# Shaping a minibinder against LOB domain-containing protein 11

The surface this minibinder covers on LOB domain-containing protein 11, from Lamiales, is mostly helical. It mixes aromatic and aliphatic side chains with a few charged ones and runs into a loop at the end of the sequence, which may represent only one domain.

Target sequence: MEYSEQTTAIATAEPSPSAVSPTSSSSPPSSPPSPPVILSPCAACKILRRRCVEKCVLAPYFPPTEPLKFTIAHRVFGASNIIKLLQDP

Starting binder sequence: GDKTSKKEKILKYIEKVLKKKINEAIREIRKKGKGESAEEIRKKIAKIIIDAIEVYVKLIKAIEKAEKDDD

Folding the sequences together gives this model.
């Protein structure tokens, strides 16, 4: 009585032309807490139109939210003097 | 106008005074900081510069406010 499961089911592969529009509603990408990506140039590099690198000596003191601070510092001292003072204290 | 010229002269004088006082303060930091790490001295120099800039920003805003009140 154990030989009754031999059913020949020939599944015809459906050549589904990749019309997969029912992408089952890509659930909204649930990775809102993206890792902190620090690509914002500091105010100094933004004003000087140069690339702000991770070792930028100006970045800790001239955040991009305070552009006026660097505008004034640049006017009073010049960028070269500020950089020199902070690189070689 | 003429108000802009006077404002610029006043601001230039303040800039000169602030720059001179900051350089003096930096000299004192370096003199007293004999034996301190470069990192400690750098933090002190940065603080002096930032503090002076904040004073200058406040002065600019006060001058601009006085001009605005004349309207």
């Amino acid at each position: 009585m154990e030989y009754s499961e031999q059913t020949t089911a020939i599944a015809t592969a459906e050549p589904s032309p990749s019309a997969v529009s029912p992408t089952s509603s890509s659930s909204p990408p649930s990775s809102p807490p993206s890792p902190p990506v620090i690509l914002s140039p500091c105010a100094a590099c933004k004003i000087l139109r140069r690339r702000c690198v991770e070792k930028c000596v100006l970045a800790p003191y001239f955040p991009p939210t305070e552009p006026l601070k660097f505008t004034i510092a640049h006017r009073v001292f010049g960028a070269s003097n500020i950089i020199k003072l902070l690189q070689d204290p | 106008g003429d108000k802009t010229s006077k404002k610029e002269k006043i601001l230039k004088y303040i800039e000169k005074v602030l720059k001179k006082k900051i350089n003096e303060a930096i000299r004192e930091i370096r003199k007293k900081g004999k034996g301190e790490s470069a990192e400690e001295i750098r933090k002190k120099i940065a603080k002096i510069i930032i503090d002076a800039i904040e004073v200058y920003v406040k002065l600019i805003k006060a001058i601009e406010k006085a001009e605005k009140d004349d309207d």

The binder's first helix lies against target V76, F77, L85 and D88. Its second runs from target P89 and L86, past Y61 and F62, to L68, K69, I72 and A73.

All structures and binding outcomes here are computed, and none is measured. Each variant is made from, and compared with, the best design so far, called the working design. Mutations are always in the binder.

## R42->K, I50->F and I60->K

Binder R42 rests on target L86 and P89, I50 meets target F62, and I60 grazes target I72. What is the expected effect of these mutations on binding?

They are expected to diminish it. The binder cannot be placed reliably, so no contacts explain the loss.

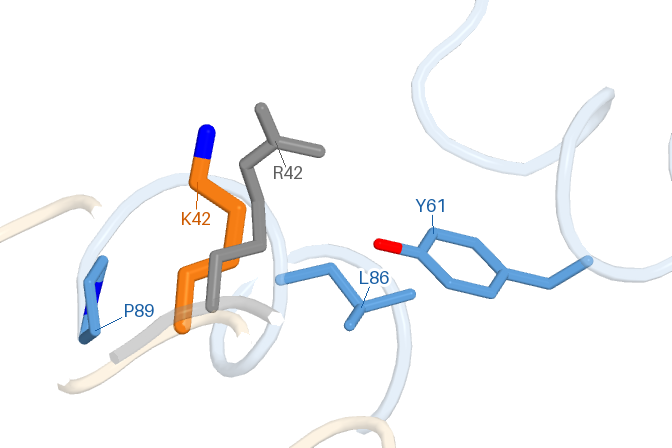
R42->K near target Y61, L86 and P89, with the old side chain gray, the new one orange and target residues blue. Here and below, any dashes link polar atoms that lie close in one sampled model; the description keeps to bonds found in a majority of the models.

## E15->Q and E54->W

Binder E15 lies against target V76, and E54 forms a salt bridge with target K69. Does this variant lose or gain affinity?

Neither, by prediction. Q15 only brushes target V76 and W54 finds no steady partner, while binder R30 gains target P89 and binder I45 gains target L86. The salt bridge may be dispensable, or these gains may offset it.

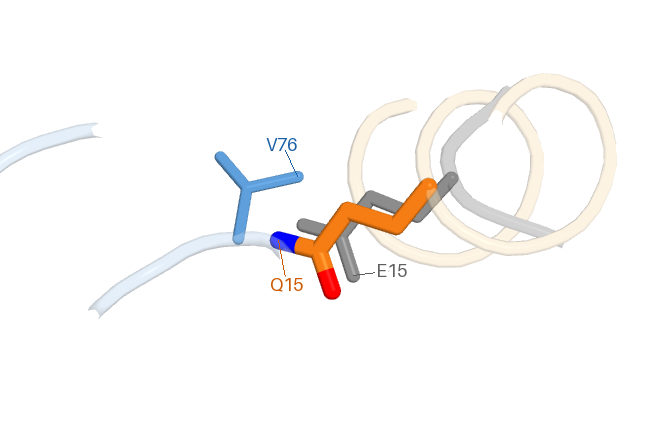
E15->Q beside target V76, with the old binder laid onto the new pose.

## K19->E and R42->Y

Binder K19 leans on target F77, and R42 on target L86 and P89. Is affinity enhanced over the working design?

No, predicted affinity is greatly diminished, and no dependable pose emerges. Two positive side chains go at once, so their effects cannot be separated.

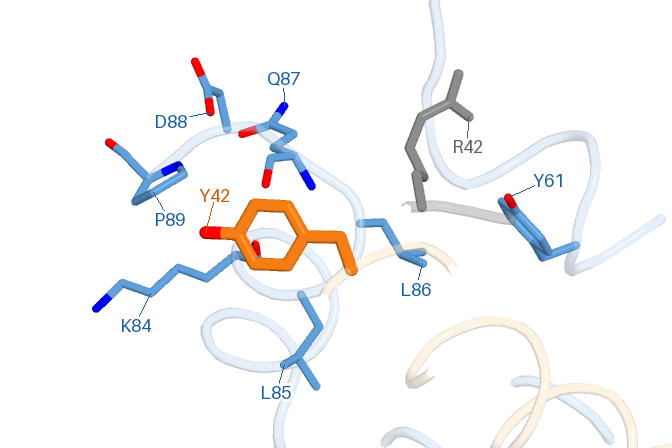
R42->Y near target Y61 and K84 through P89.

## I41->L, R42->L and I50->V

Binder I41 touches target P89, R42 touches target L86 and P89, and I50 touches target F62. How should binding respond?

It is expected to weaken sharply. The binder's placement is uncertain, leaving the cause unresolved.

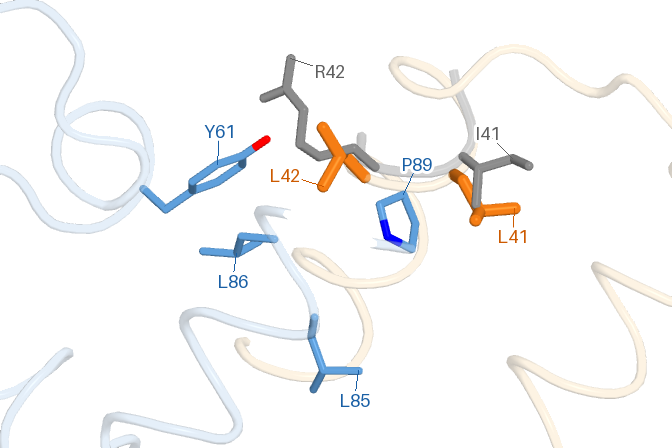
R42->L and I41->L near target Y61, L85, L86 and P89.

## R42->I and V57->I

Binder R42 sits against target L86 and P89, and binder V57 against target L68. Is affinity lost or gained?

The variant loses predicted affinity. I42 keeps both partners, and I57 reaches target I72 as well as L68, so the contacts do not explain the decline.

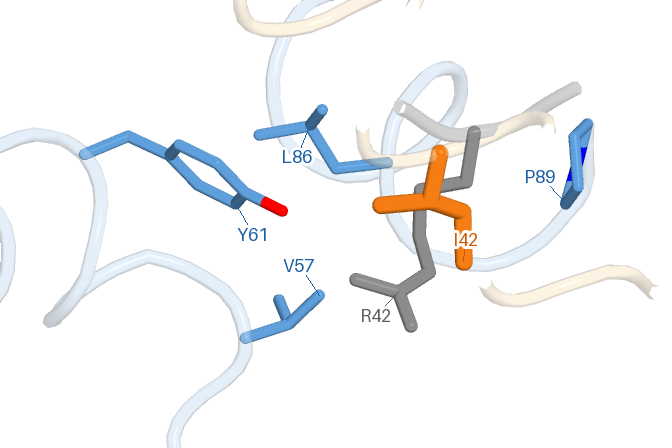
R42->I near target V57, Y61, L86 and P89.

## I22->V

Binder I22, in the first helix, presses on target F77. Does valine here enhance affinity?

Yes, predicted affinity is enhanced, and this becomes the working design. V22 still meets target F77; being one carbon smaller, it may fit the ring more comfortably.

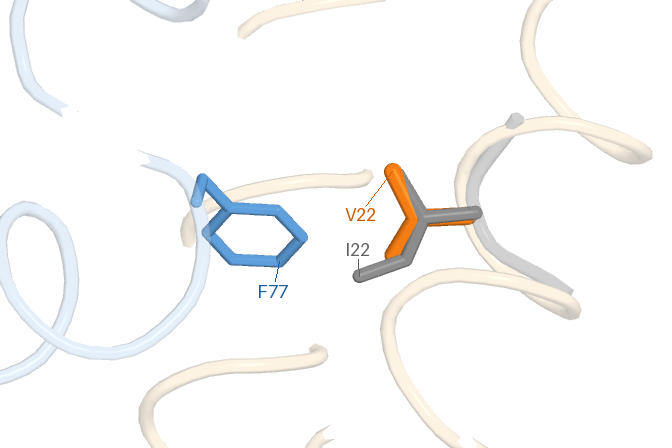
I22->V beside target F77, with the old binder laid onto the new pose.

## L11->W

Binder L11, in the first helix, just reaches target R75. What effect is expected from tryptophan?

Essentially none on predicted binding, so leucine stays. W11 makes no lasting target contact, suggesting a peripheral position.

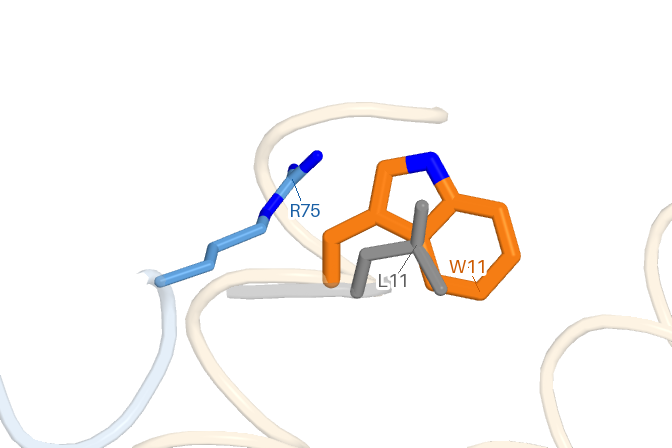
L11->W near target R75.

## L18->V and R30->W

In the first helix, binder L18 has no steady target contact, while R30 now skims target L85, D88 and P89. Does affinity fall or rise?

Predicted affinity falls steeply, with no reliable pose. Tryptophan might crowd the target's loop, or valine might unsettle the binder's fold, but neither is tested alone.

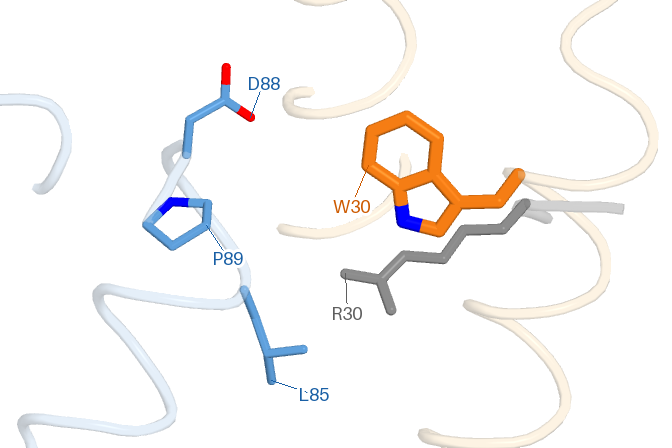
R30->W near target L85, D88 and P89.

## R42->K and A46->I

Binder R42 touches target L86 and P89 and now hydrogen-bonds to the L86 backbone. Binder A46 meets target Y61. Does this pair enhance affinity?

No, modelled affinity is diminished. K42 keeps the hydrogen bond and touches target L85 and L86, and I46 still meets target Y61. Despite some gains elsewhere, binder positions 41, 42 and 45 all lose target P89, and binder I26 loses target L85. A looser hold on the loop may be the cost.

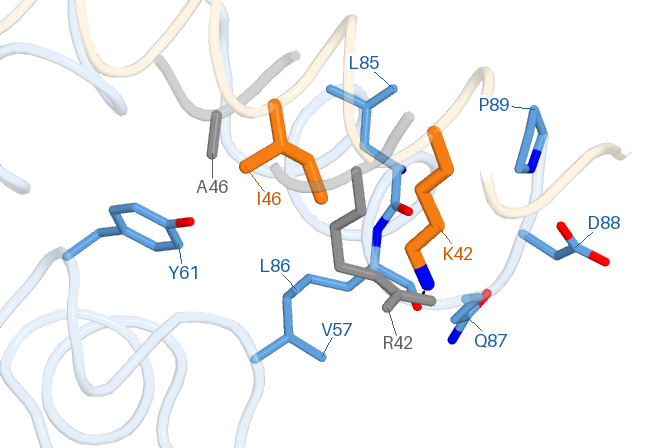
R42->K and A46->I near target V57, Y61 and L85 through P89.

## K19->R and I53->V

Binder K19 lies across target V76 and F77 and hydrogen-bonds to the V76 backbone. Binder I53 covers target I72 and A73. What should happen to binding?

It is expected to strengthen, and both mutations are kept. The new residues preserve those contacts, while binder A52 gains target F77 and binder Y56 hydrogen-bonds to target R75. The smaller valine may let the second helix settle closer, though arginine could also contribute.

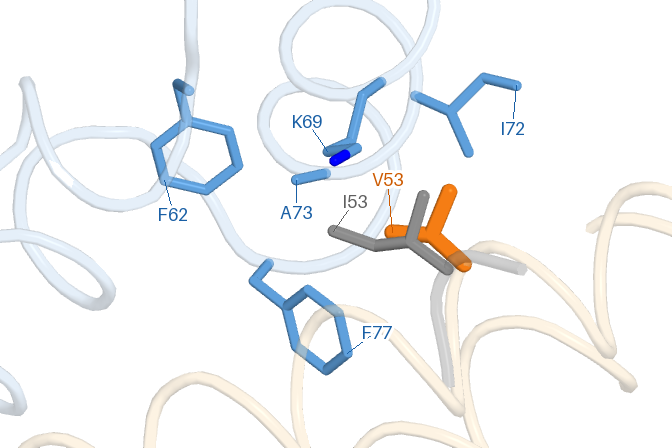
I53->V among target F62, K69, I72, A73 and F77.

## E15->A, I50->L and V57->R

Binder E15 touches target V76 and now forms a salt bridge with target R75. Binder I50 now rests on target K69, and binder V57 grazes target I72. Does the variant lose or gain affinity?

It gains predicted affinity and becomes the working design. A15 keeps target V76, L50 meets target F62, R57 spans target L68 and I72, and binder Y56 settles against target R75. Better packing, shared among the mutations in unknown measure, may outweigh the lost salt bridge.

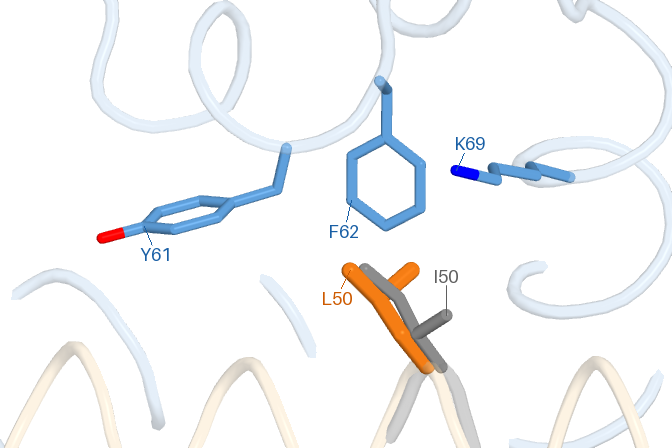
I50->L near target Y61, F62 and K69.

## D2->P and D69->A

These aspartates lie near opposite ends of the binder, neither in steady contact with the target. Is affinity enhanced?

Yes, in the prediction, and both mutations carry forward. Neither new residue holds the target, so contacts offer no explanation. The binder's helices may benefit, since proline can suit a helix start and alanine favors helices.

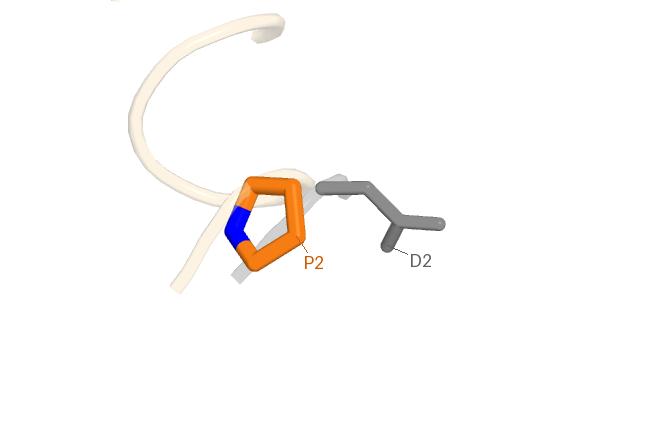
D2->P, with no target residue close enough to draw.

## R19->I and R42->L

Binder R19 covers target V76 and F77, and R42 covers target Y61, L86 and P89. They hydrogen-bond to the target backbone at V76 and L86, respectively. What is the expected effect of replacing both?

Binding is expected to diminish greatly, and no trustworthy pose results. Neither new side chain can donate a hydrogen bond, which is a plausible cause.

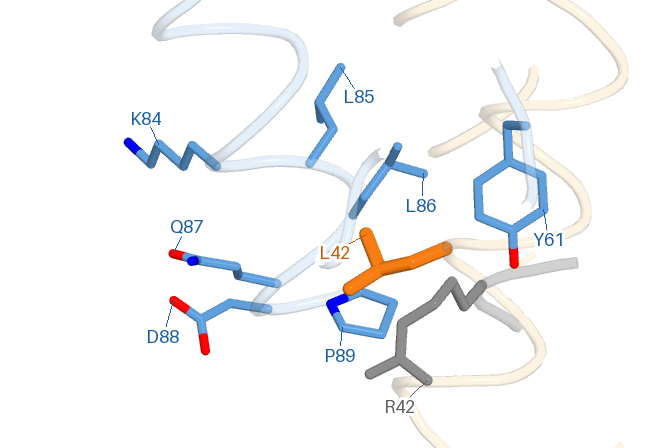
R42->L near target Y61 and K84 through P89, with the variant laid onto the earlier design's pose.

## S5->A, N23->Y and I41->R

Binder S5 and N23, in the first helix, lack steady target partners, while I41 rests on target P89. Is affinity gained or lost?

Neither, as modelled, so the working design stands. A5 stays free of the target, Y23 reaches target L85, and R41 touches target P89 and hydrogen-bonds to its backbone. Binder R30 also gains that proline, but the added contacts bring no evident benefit.

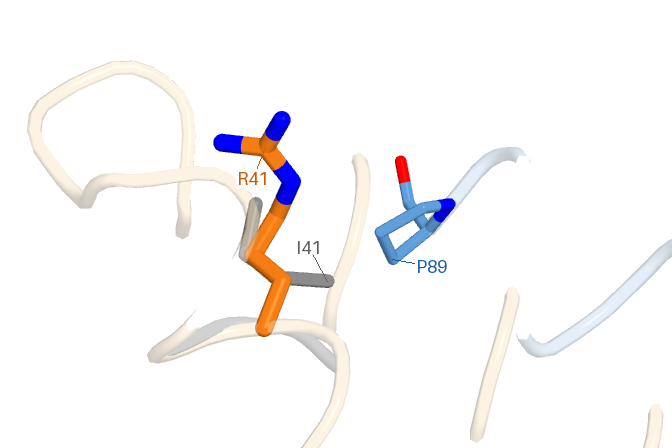
I41->R beside target P89.

## R42->Y

Binder R42 spans target Y61, L86 and P89, hydrogen-bonding to the L86 backbone. Does tyrosine alone enhance affinity?

No, predicted affinity drops sharply. Y42 touches target V57, Y61 and L86 and bonds to the backbone of target V57 instead. It leaves target P89, and binder R57 loses target L68. Arginine's combination of flexible reach and a broad hydrogen-bonding tip probably suits this site.

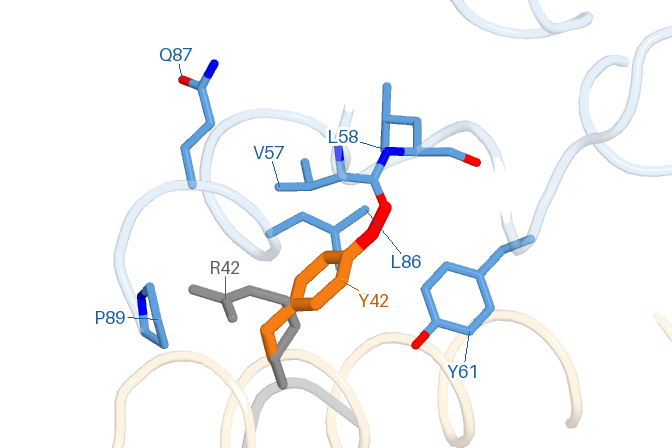
R42->Y among target V57, L58, Y61, L86, Q87 and P89.

## I41->Y

Binder I41, in the second helix, lies on target P89. How is tyrosine expected to affect binding?

It is expected to diminish it. Y41 keeps the proline contact and binder I45 gains target L85, so the contacts leave the loss unexplained.

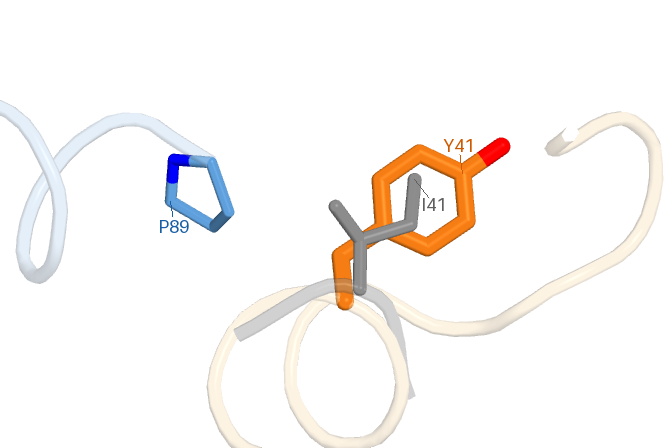
I41->Y beside target P89.

## I41->R

Binder I41, still against target P89, now becomes arginine with no accompanying mutation. Does affinity rise or fall?

Predicted affinity is comparable, and isoleucine stays. R41 again touches target P89 and bonds to its backbone, and binder R30 gains the same proline. Competition from water may make that bond worth little.

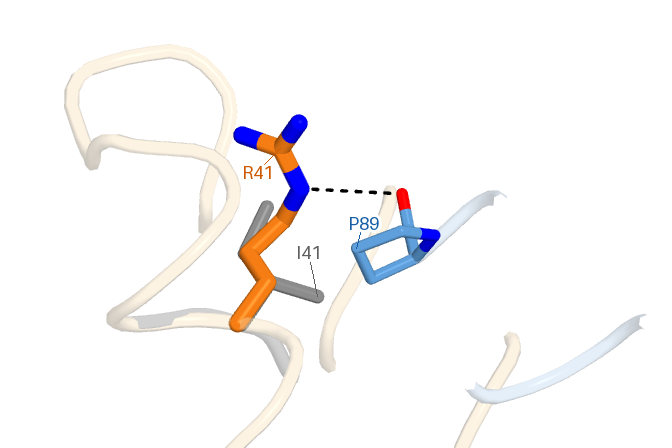
I41->R next to target P89.

## R42->Q, I49->A and L50->W

Binder R42 lies across target Y61, L86 and P89 and hydrogen-bonds to the L86 backbone. Farther along the second helix, binder I49 rests on target F77 and binder L50 on target F62. Does this variant show enhanced affinity over the working design?

No, predicted affinity is greatly diminished, and none of the mutations is kept. The pose is too uncertain to reveal new contacts. Glutamine may lack arginine's reach, alanine may leave a gap at target F77, or tryptophan may crowd target F62, but these possibilities cannot be told apart.

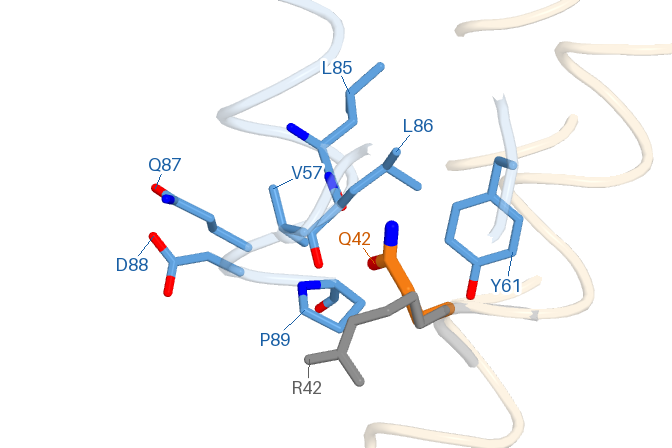
R42->Q near target V57, Y61 and L85 through P89, with the variant laid onto the earlier design's pose.

## The resulting design and the target's preferences

The best design carries D2->P, E15->A, K19->R, I22->V, I50->L, I53->V, V57->R and D69->A. It is predicted to bind far better than the start, with a confidently modelled interface.

Final binder sequence: GPKTSKKEKILKYIAKVLRKKVNEAIREIRKKGKGESAEEIRKKIAKIILDAVEVYRKLIKAIEKAEKADD

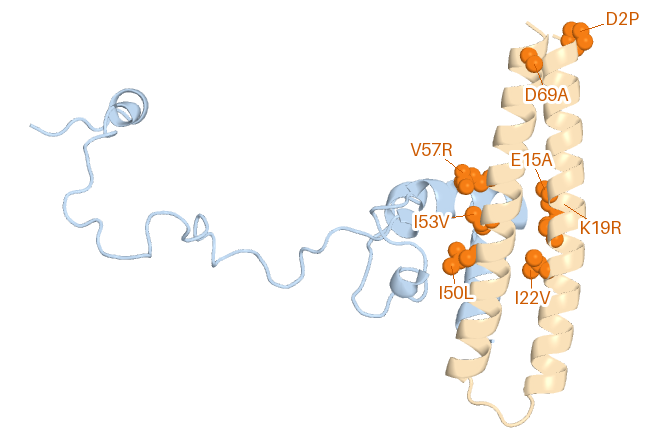
The final complex, with the target pale blue, the binder pale orange and side chains that differ from the start as orange spheres.

The predictions favor arginine at binder position 42, lying across target Y61, L86 and P89 and bonding to the L86 backbone. Every variant replacing it fares worse, even with lysine, although only tyrosine is tested alone. Binder position 19 similarly appears to suit a long, positive hydrogen-bond donor over target V76 and F77.

Around these, the predictions favor modest nonpolar side chains: binder A15 on target V76, V22 on target F77, L50 on target F62 and V53 on target I72 and A73. Binder Y56 and R57 extend the interface to target R75 and L68. Of these choices, only V22 is shown to help by itself in the models.

Binder position 41 accepts isoleucine or arginine, but the predictions argue against tyrosine there. Bulky aromatics at binder positions 30 and 50 also deserve caution, though they appear only alongside other mutations.